# Reading a minibinder interface on a bacterial UPF0033 protein

A lone tryptophan is the landmark of this site on a bacterial UPF0033 domain-containing protein. It shares the surface with charged helical residues, a hydrophobic patch and a loop bearing a cysteine and a proline.

Target sequence: MASVKSDQVLDCKGDVCPMPILKTKRAMDSLTSGQVLEMVSTDPGSANDLLSWCERTGNAIVGKEESGGVFTYYVKKK

Starting minibinder, 94 residues: SLEEIARAQKRLFDLFDEMDEFVEKVVKNPKLSKRIKRRGLAMVRNLKALYRELDADAEEGSEAAVARLVFRLAARTFRSFKRLVKRALARANQ

Computed backbone of the complex, before any changes:
Amino acid sequence: MASVKSDQVLDCKGDVCPMPILKTKRAMDSLTSGQVLEMVSTDPGSANDLLSWCERTGNAIVGKEESGGVFTYYVKKK
Amino acid sequence: SLEEIARAQKRLFDLFDEMDEFVEKVVKNPKLSKRIKRRGLAMVRNLKALYRELDADAEEGSEAAVARLVFRLAARTFRSFKRLVKRALARANQ
């Protein structure tokens, strides 16, 4: 059961820095304020990158999940 | 301040230039695979695109913060790429 509802899913499995962040930024451009992007990554550095990006842009991580080396982040557009 | 923005942007652009120079040497090195060469070119292209897109969206007063963010990402990614190239060259010389 998903813990957070999302409006769009972005698959970044296998991507390395900076592709998860670049793809996240581009996906967020197509969303409106309050919508939630579900970004999936296998790069353990994505958490820190995404946090830094959110802090600078005003977007917010509203959920995180991890299973089997796959990390899922729920990012709400400001 | 405008001076703070200029300093942060200059630091970033100097790093981009350093990355361009390194990747050019990688591309010209016959001991390195096409895959590594493509990876280096993509790294620089994608980081520059990220900066361009974030800077275009930046609110007034946040331009320095955008440059510093991209600088941190670029420095970490570049360090990792240099390590990858060093290991690949070590293997090629065995």

Every structure and outcome here comes from computation, and none from measurement.

In the starting design, binder helix 2 runs from the target's P18 past L22 to K25, R26 and the tryptophan, W53. Binder helix 3 faces the target's C17, D49, S52, W53 and R56. Each candidate makes one substitution in the running best, initially the starting design, and is compared with it.

## 1. L73->R

What happens when L73->R puts a positive charge on binder helix 3?

Result: The calculation strongly disfavors it. The leucine rests against target C17 and D49, whereas the arginine candidate cannot be placed reliably on the target. Arginine might seem a natural partner for D49, but this position probably needs a compact, nonpolar side chain.

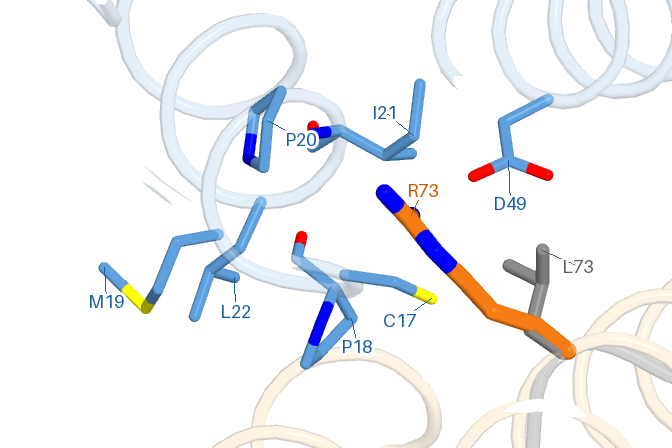
L73->R is laid onto the starting design's pose near target C17, I21 and D49, with the old side chain gray, the new one orange and target residues blue. Each close-up shows one of several predicted models, with close polar atoms joined by dashes; the text counts only contacts that most of the models share.

## 2. L54->E

How does the design fare when L54->E makes a helix 2 position acidic?

Result: This candidate is strongly favored and becomes the running best. Leucine lies against target K25 and W53. Glutamate keeps the K25 contact, forms salt bridges with target K25 and R56, and hydrogen bonds to W53. A carboxylate appears well suited to this basic spot, enough to outweigh the loss of salt bridges from binder E53 to target K25 and binder E59 to target K78.

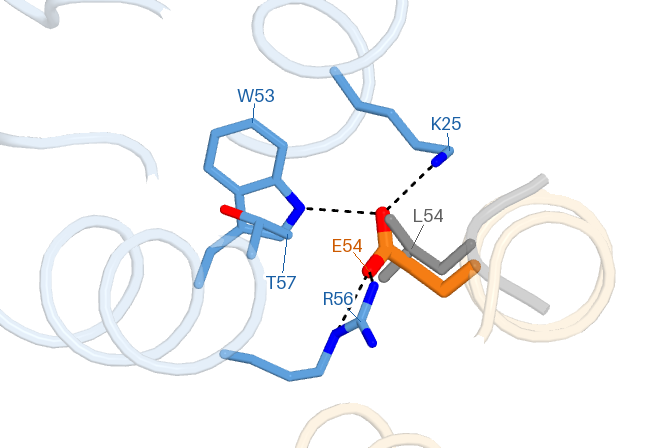
L54->E is shown with target K25, W53, R56 and T57.

## 3. L47->F

What does an aromatic ring do on helix 2, in L47->F?

Result: The calculation strongly favors it, and F47 joins E54 in the running best. Leucine touches target P18, while phenylalanine reaches both C17 and P18. Flat rings often sit well against proline and sulfur, which may explain the gain. It comes even though binder L50 and L73 lose contact with target I21, and binder T77 with target C17.

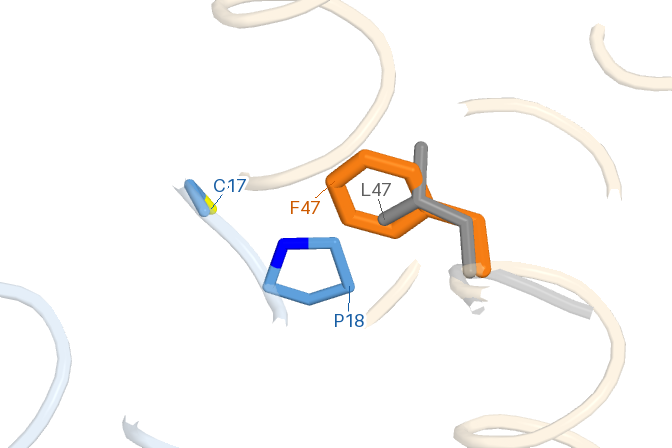
L47->F is shown beside target C17 and P18.

## 4. V66->Q

How does V66->Q, a longer and polar side chain on helix 3, compare?

Result: It is strongly disfavored. Valine and glutamine both lie against target R56, so the contacts do not explain the difference. The running best keeps V66.

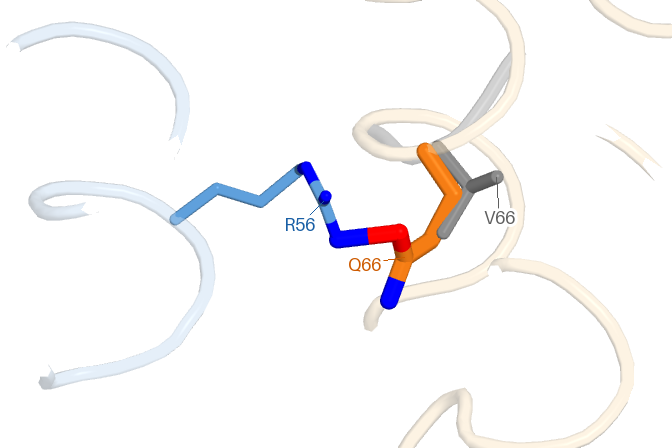
V66->Q is shown next to target R56.

## 5. R91->K

What follows from R91->K, an exchange of basic residues near the end of helix 3?

Result: The calculation is essentially indifferent, and R91 stays. Neither side chain makes a lasting contact with the target, and the charge is conserved, so the interface presumably feels little of the substitution.

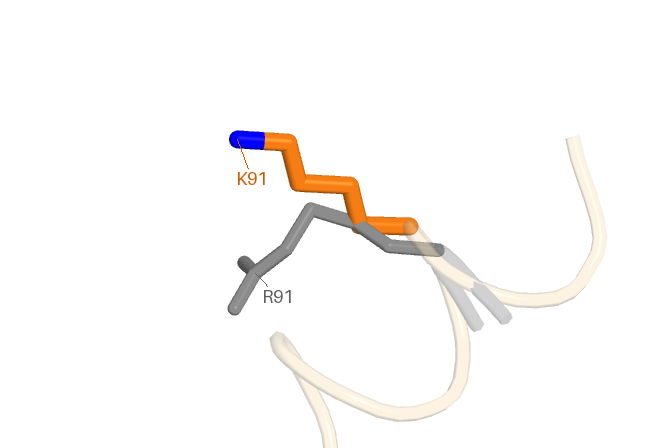
R91->K is shown with no target residue near enough to draw.

## 6. F47->W

What happens when F47->W enlarges the helix 2 ring facing the target loop?

Result: The substitution is disfavored. Tryptophan covers target C17 and P18, as phenylalanine does. Elsewhere, binder L69 loses contact with target W53 while binder L73 gains one with target S52. The larger ring finds no new partner and may shift the way helix 3 sits.

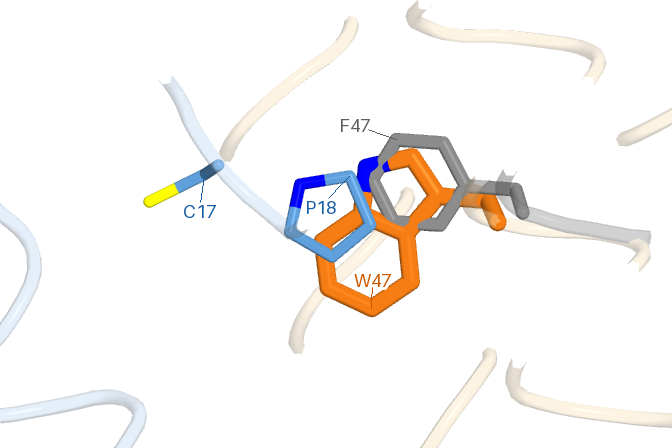
F47->W is shown against target C17 and P18.

## 7. E54->Q

How does an amide compare with an acid on helix 2, in E54->Q?

Result: The amide is strongly disfavored by the calculation. Glutamine retains the hydrogen bond to target W53 but gives up the packing against K25 and the salt bridges to K25 and R56. Binder D57 also comes near the like-charged target D29. Since the two side chains are almost the same shape, charge is probably what matters here.

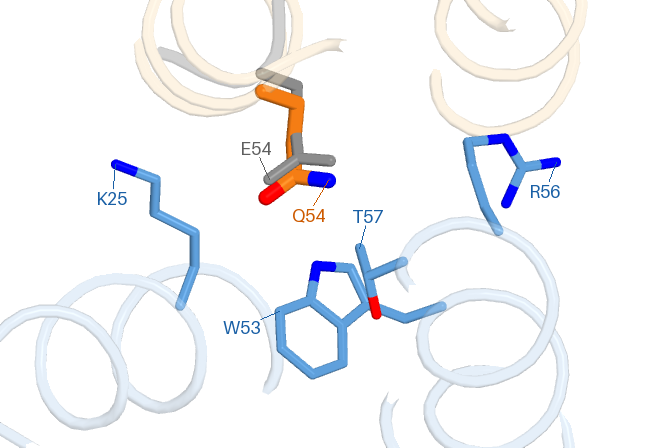
E54->Q is shown among target K25, W53, R56 and T57.

## 8. F47->Y

What is the effect of adding a hydroxyl to the helix 2 ring through F47->Y?

Result: The calculation disfavors tyrosine, so F47 remains. Both rings meet target C17 and P18, and the contacts offer no explanation. One possibility is that a polar hydroxyl is poorly accommodated beside this nonpolar stretch of loop.

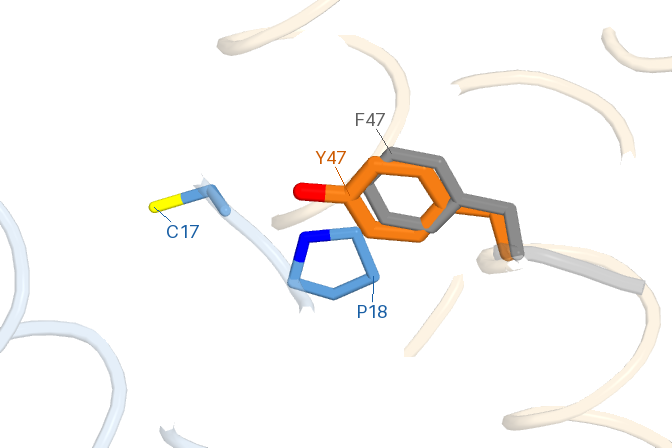
F47->Y is shown with target C17 and P18.

## 9. E54->V

How does a small hydrophobic residue fare on helix 2, in E54->V?

Result: This candidate is strongly disfavored. Valine only grazes target K25 and W53, with none of glutamate's salt bridges or its hydrogen bond. Binder V66 also loses target R56, and binder D57 approaches the acidic target D29. New contacts from binder E53 to target R26 and binder E59 to target K78 evidently do not compensate.

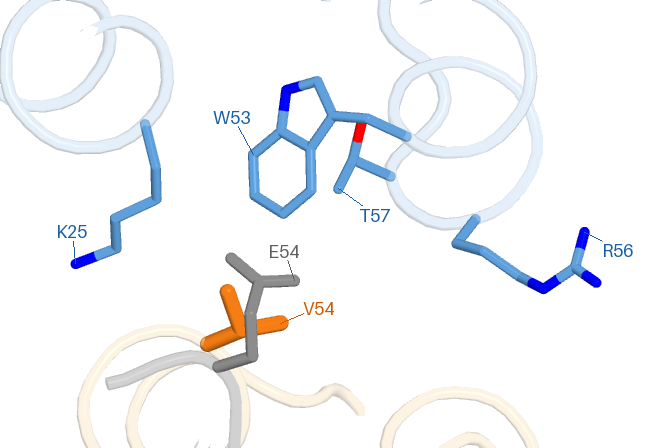
E54->V is shown near target K25, W53, R56 and T57.

## 10. E53->R

What happens when E53->R reverses a charge on binder helix 2?

Result: The reversal is strongly disfavored. Glutamate forms a salt bridge with target R26 and a backbone hydrogen bond with target K25. Arginine still leans on K25 but loses those bonds and brings a positive charge close to R26, likely turning attraction into repulsion. Binder N46 also loses contact with target M19.

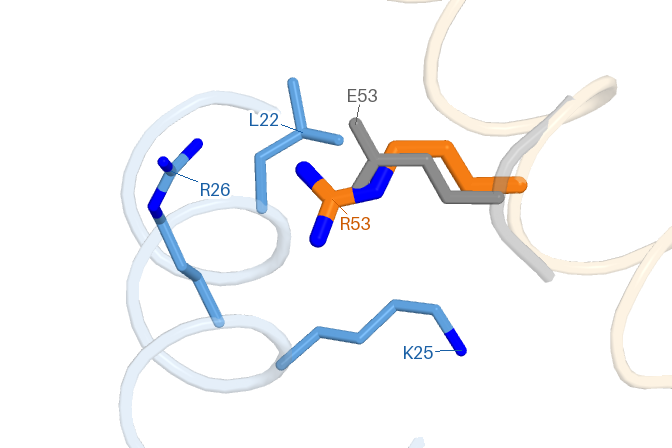
E53->R is shown with target L22, K25 and R26.

## 11. L50->F

What does L50->F do where helix 2 crosses the hydrophobic patch?

Result: It is neither favored nor disfavored, and L50 stays. Leucine contacts target L22, while phenylalanine spreads across P18, I21, L22 and W53. Binder L73 gains target C17, but binder L69 loses target S52 and R56. The gains and losses may cancel, so a broader footprint for one residue need not improve the whole design.

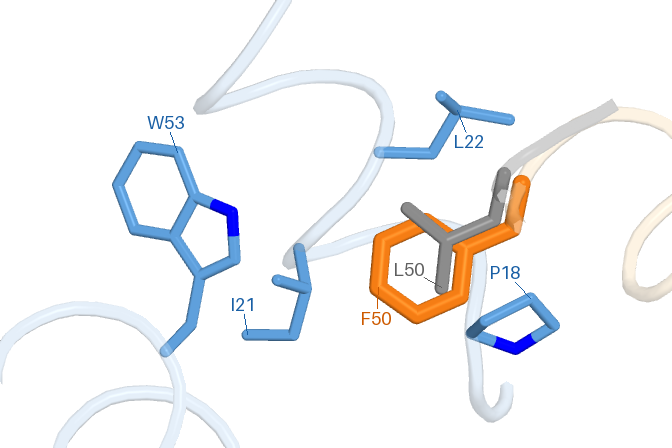
L50->F is shown among target P18, I21, L22 and W53.

## 12. A65->M

How does the calculation respond when A65->M lengthens a side chain early in helix 3?

Result: It shows no real preference, so A65 is retained. Alanine and methionine both merely brush target R56. The position seems to lie at the rim of the interface, where extra length finds little to hold.

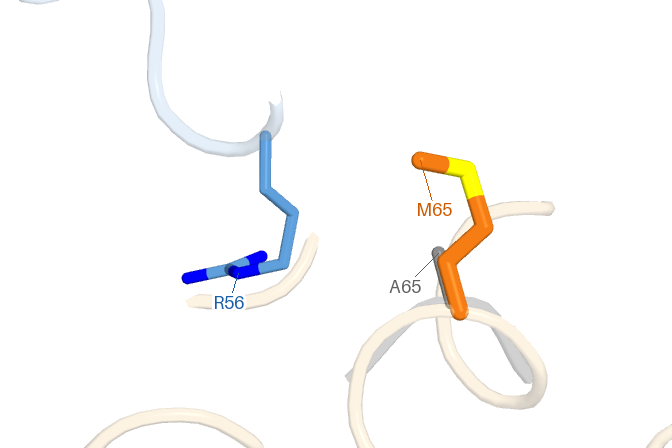
A65->M is shown beside target R56.

## 13. R76->Y

What comes of R76->Y, which exchanges a charge for a ring on helix 3?

Result: Tyrosine is strongly disfavored. Arginine makes a salt bridge with target D49, whereas tyrosine has no persistent target contact. A long, positive side chain appears to be what engages this acidic part of the site.

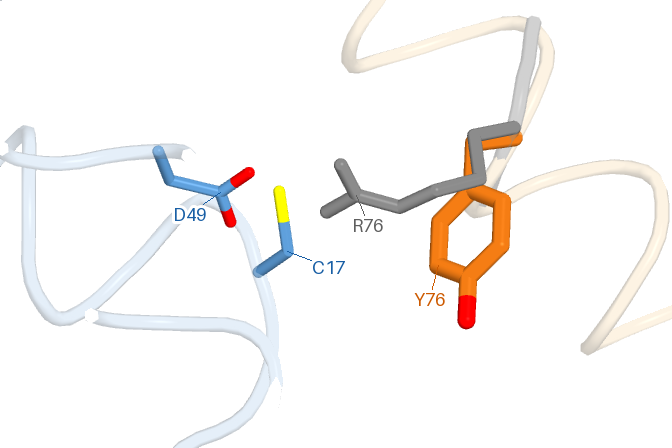
R76->Y is shown near target C17 and D49.

## 14. E53->H

How does a mostly neutral side chain fare on binder helix 2, in E53->H?

Result: The calculation strongly disfavors it. Histidine stays against target K25 but lacks the backbone hydrogen bond to it and the salt bridge to target R26. Binder N46 gains a contact with target L22, without rescuing the candidate. Taken with E53->R, this suggests that avoiding repulsion is not enough, and that the acid itself contributes.

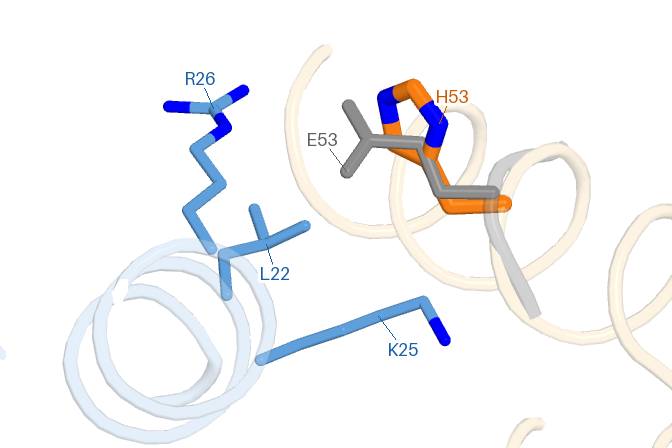
E53->H is shown alongside target L22, K25 and R26.

## 15. N46->T

What happens when N46->T swaps one small polar residue for another on helix 2?

Result: The swap is strongly disfavored. Asparagine touches target P18 and M19, while threonine reaches only P18. Losing M19 may be part of the cost, as may placing a beta-branched residue in a helix, though the contact change is modest for so large an effect.

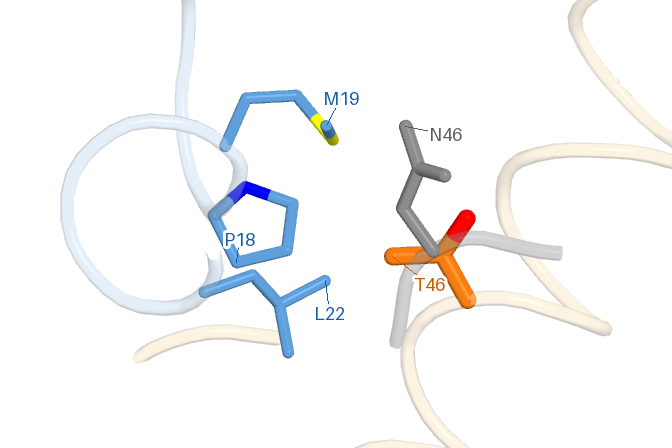
N46->T is shown with target P18, M19 and L22.

## 16. R72->M

What is the effect of R72->M, which removes a helix 3 charge but keeps a long side chain?

Result: The candidate comes out about level, and R72 stays. Arginine's hydrogen bond to target S52 gives way to a glancing contact, while binder E59 gains a salt bridge with target K78. Either the hydrogen bond is worth little or the new bridge may offset its loss.

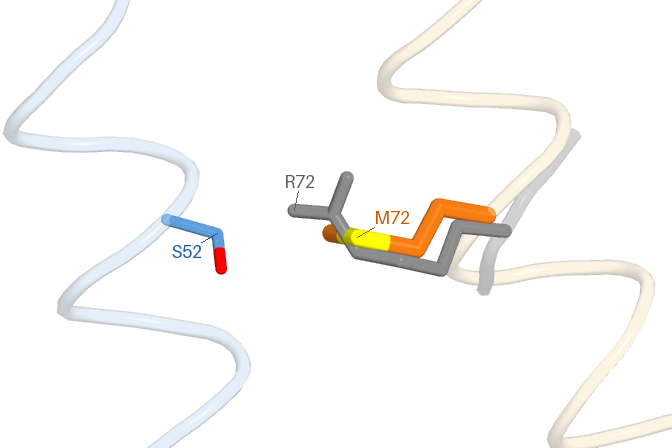
R72->M is shown next to target S52.

## 17. L69->F

How does L69->F fare on helix 3, opposite the target's tryptophan?

Result: It is favored by the calculation and becomes the running best. Leucine contacts target S52, W53 and R56. Phenylalanine keeps S52 and W53 and trades R56 for I21, while binder L73 gains contact with target C17. The ring plausibly fills the nonpolar space between target I21 and W53 more completely.

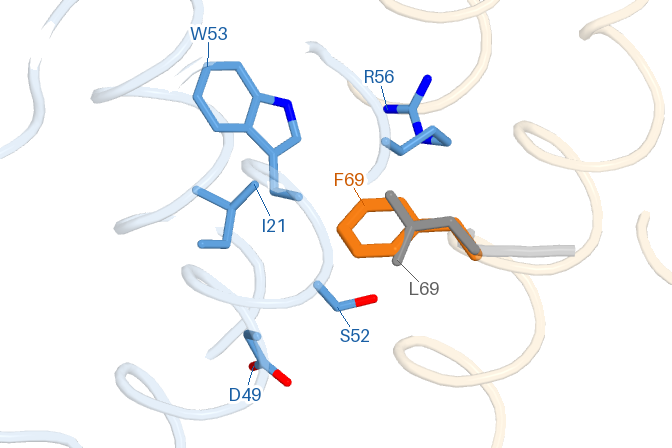
L69->F is shown among target I21, D49, S52, W53 and R56.

## 18. F69->I

What happens when F69->I puts a branched aliphatic residue at the same position?

Result: Isoleucine is strongly disfavored. The ring's contacts with target I21, S52 and W53 disappear, leaving only a faint touch on R56. Leucine, its isomer, does reach S52 and W53, so shape and reach seem to matter here beyond hydrophobicity alone.

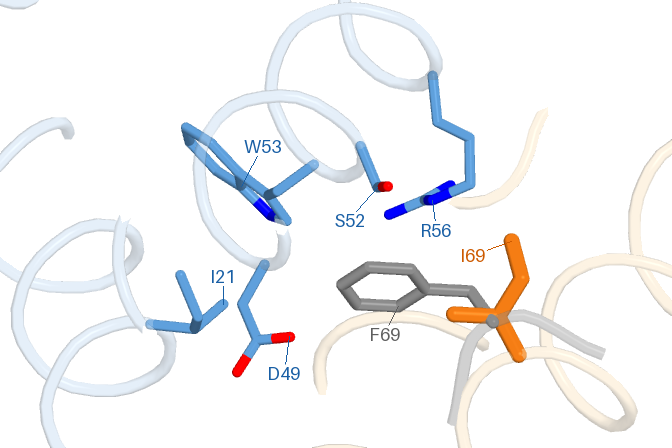
F69->I is shown with target I21, D49, S52, W53 and R56.

## The best design overall

The best design carries L47->F, L54->E and L69->F. The calculation strongly favors it over the start, and its interface is predicted with confidence.

Final sequence: SLEEIARAQKRLFDLFDEMDEFVEKVVKNPKLSKRIKRRGLAMVRNFKALYREEDADAEEGSEAAVARFVFRLAARTFRSFKRLVKRALARANQ

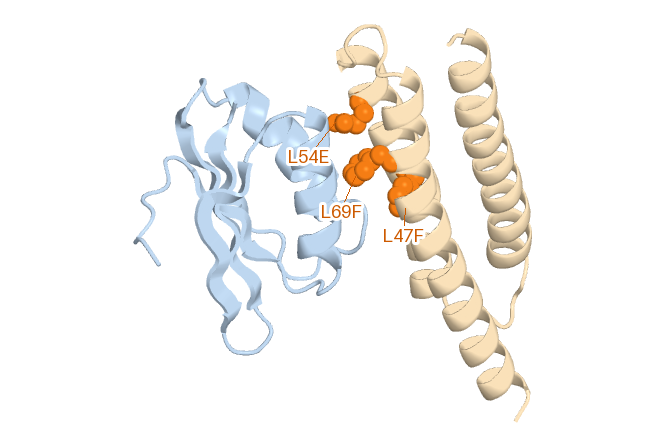
The final complex is shown with the target pale blue, the binder pale orange and the side chains from L47->F, L54->E and L69->F as orange spheres.

## What this target wants from a binder

The predictions favor acids facing the target's basic residues. Binder E54 bridges target K25 and R56 while hydrogen bonding to W53, and binder E53 pairs with target R26. Binder D57 also pairs with target K25, although no candidate tests it. At target D49 the charges are reversed, with binder R76 as the partner.

On the nonpolar surface, the predictions favor phenylalanine at binder position 47, over target C17 and P18, and at position 69, against target I21 and W53. They also support keeping binder N46, V66 and L73, each tested against a single alternative. Binder position 50 accepts leucine or phenylalanine, and the substitutions tried at 65, 72 and 91 make little difference.

For predicted binding, the things to avoid in the binder are neutralizing or reversing the paired charges at 53, 54 and 76, placing arginine at 73, enlarging the ring or adding a hydroxyl at 47, and replacing the ring at 69 with a side chain that falls short of the target's tryptophan.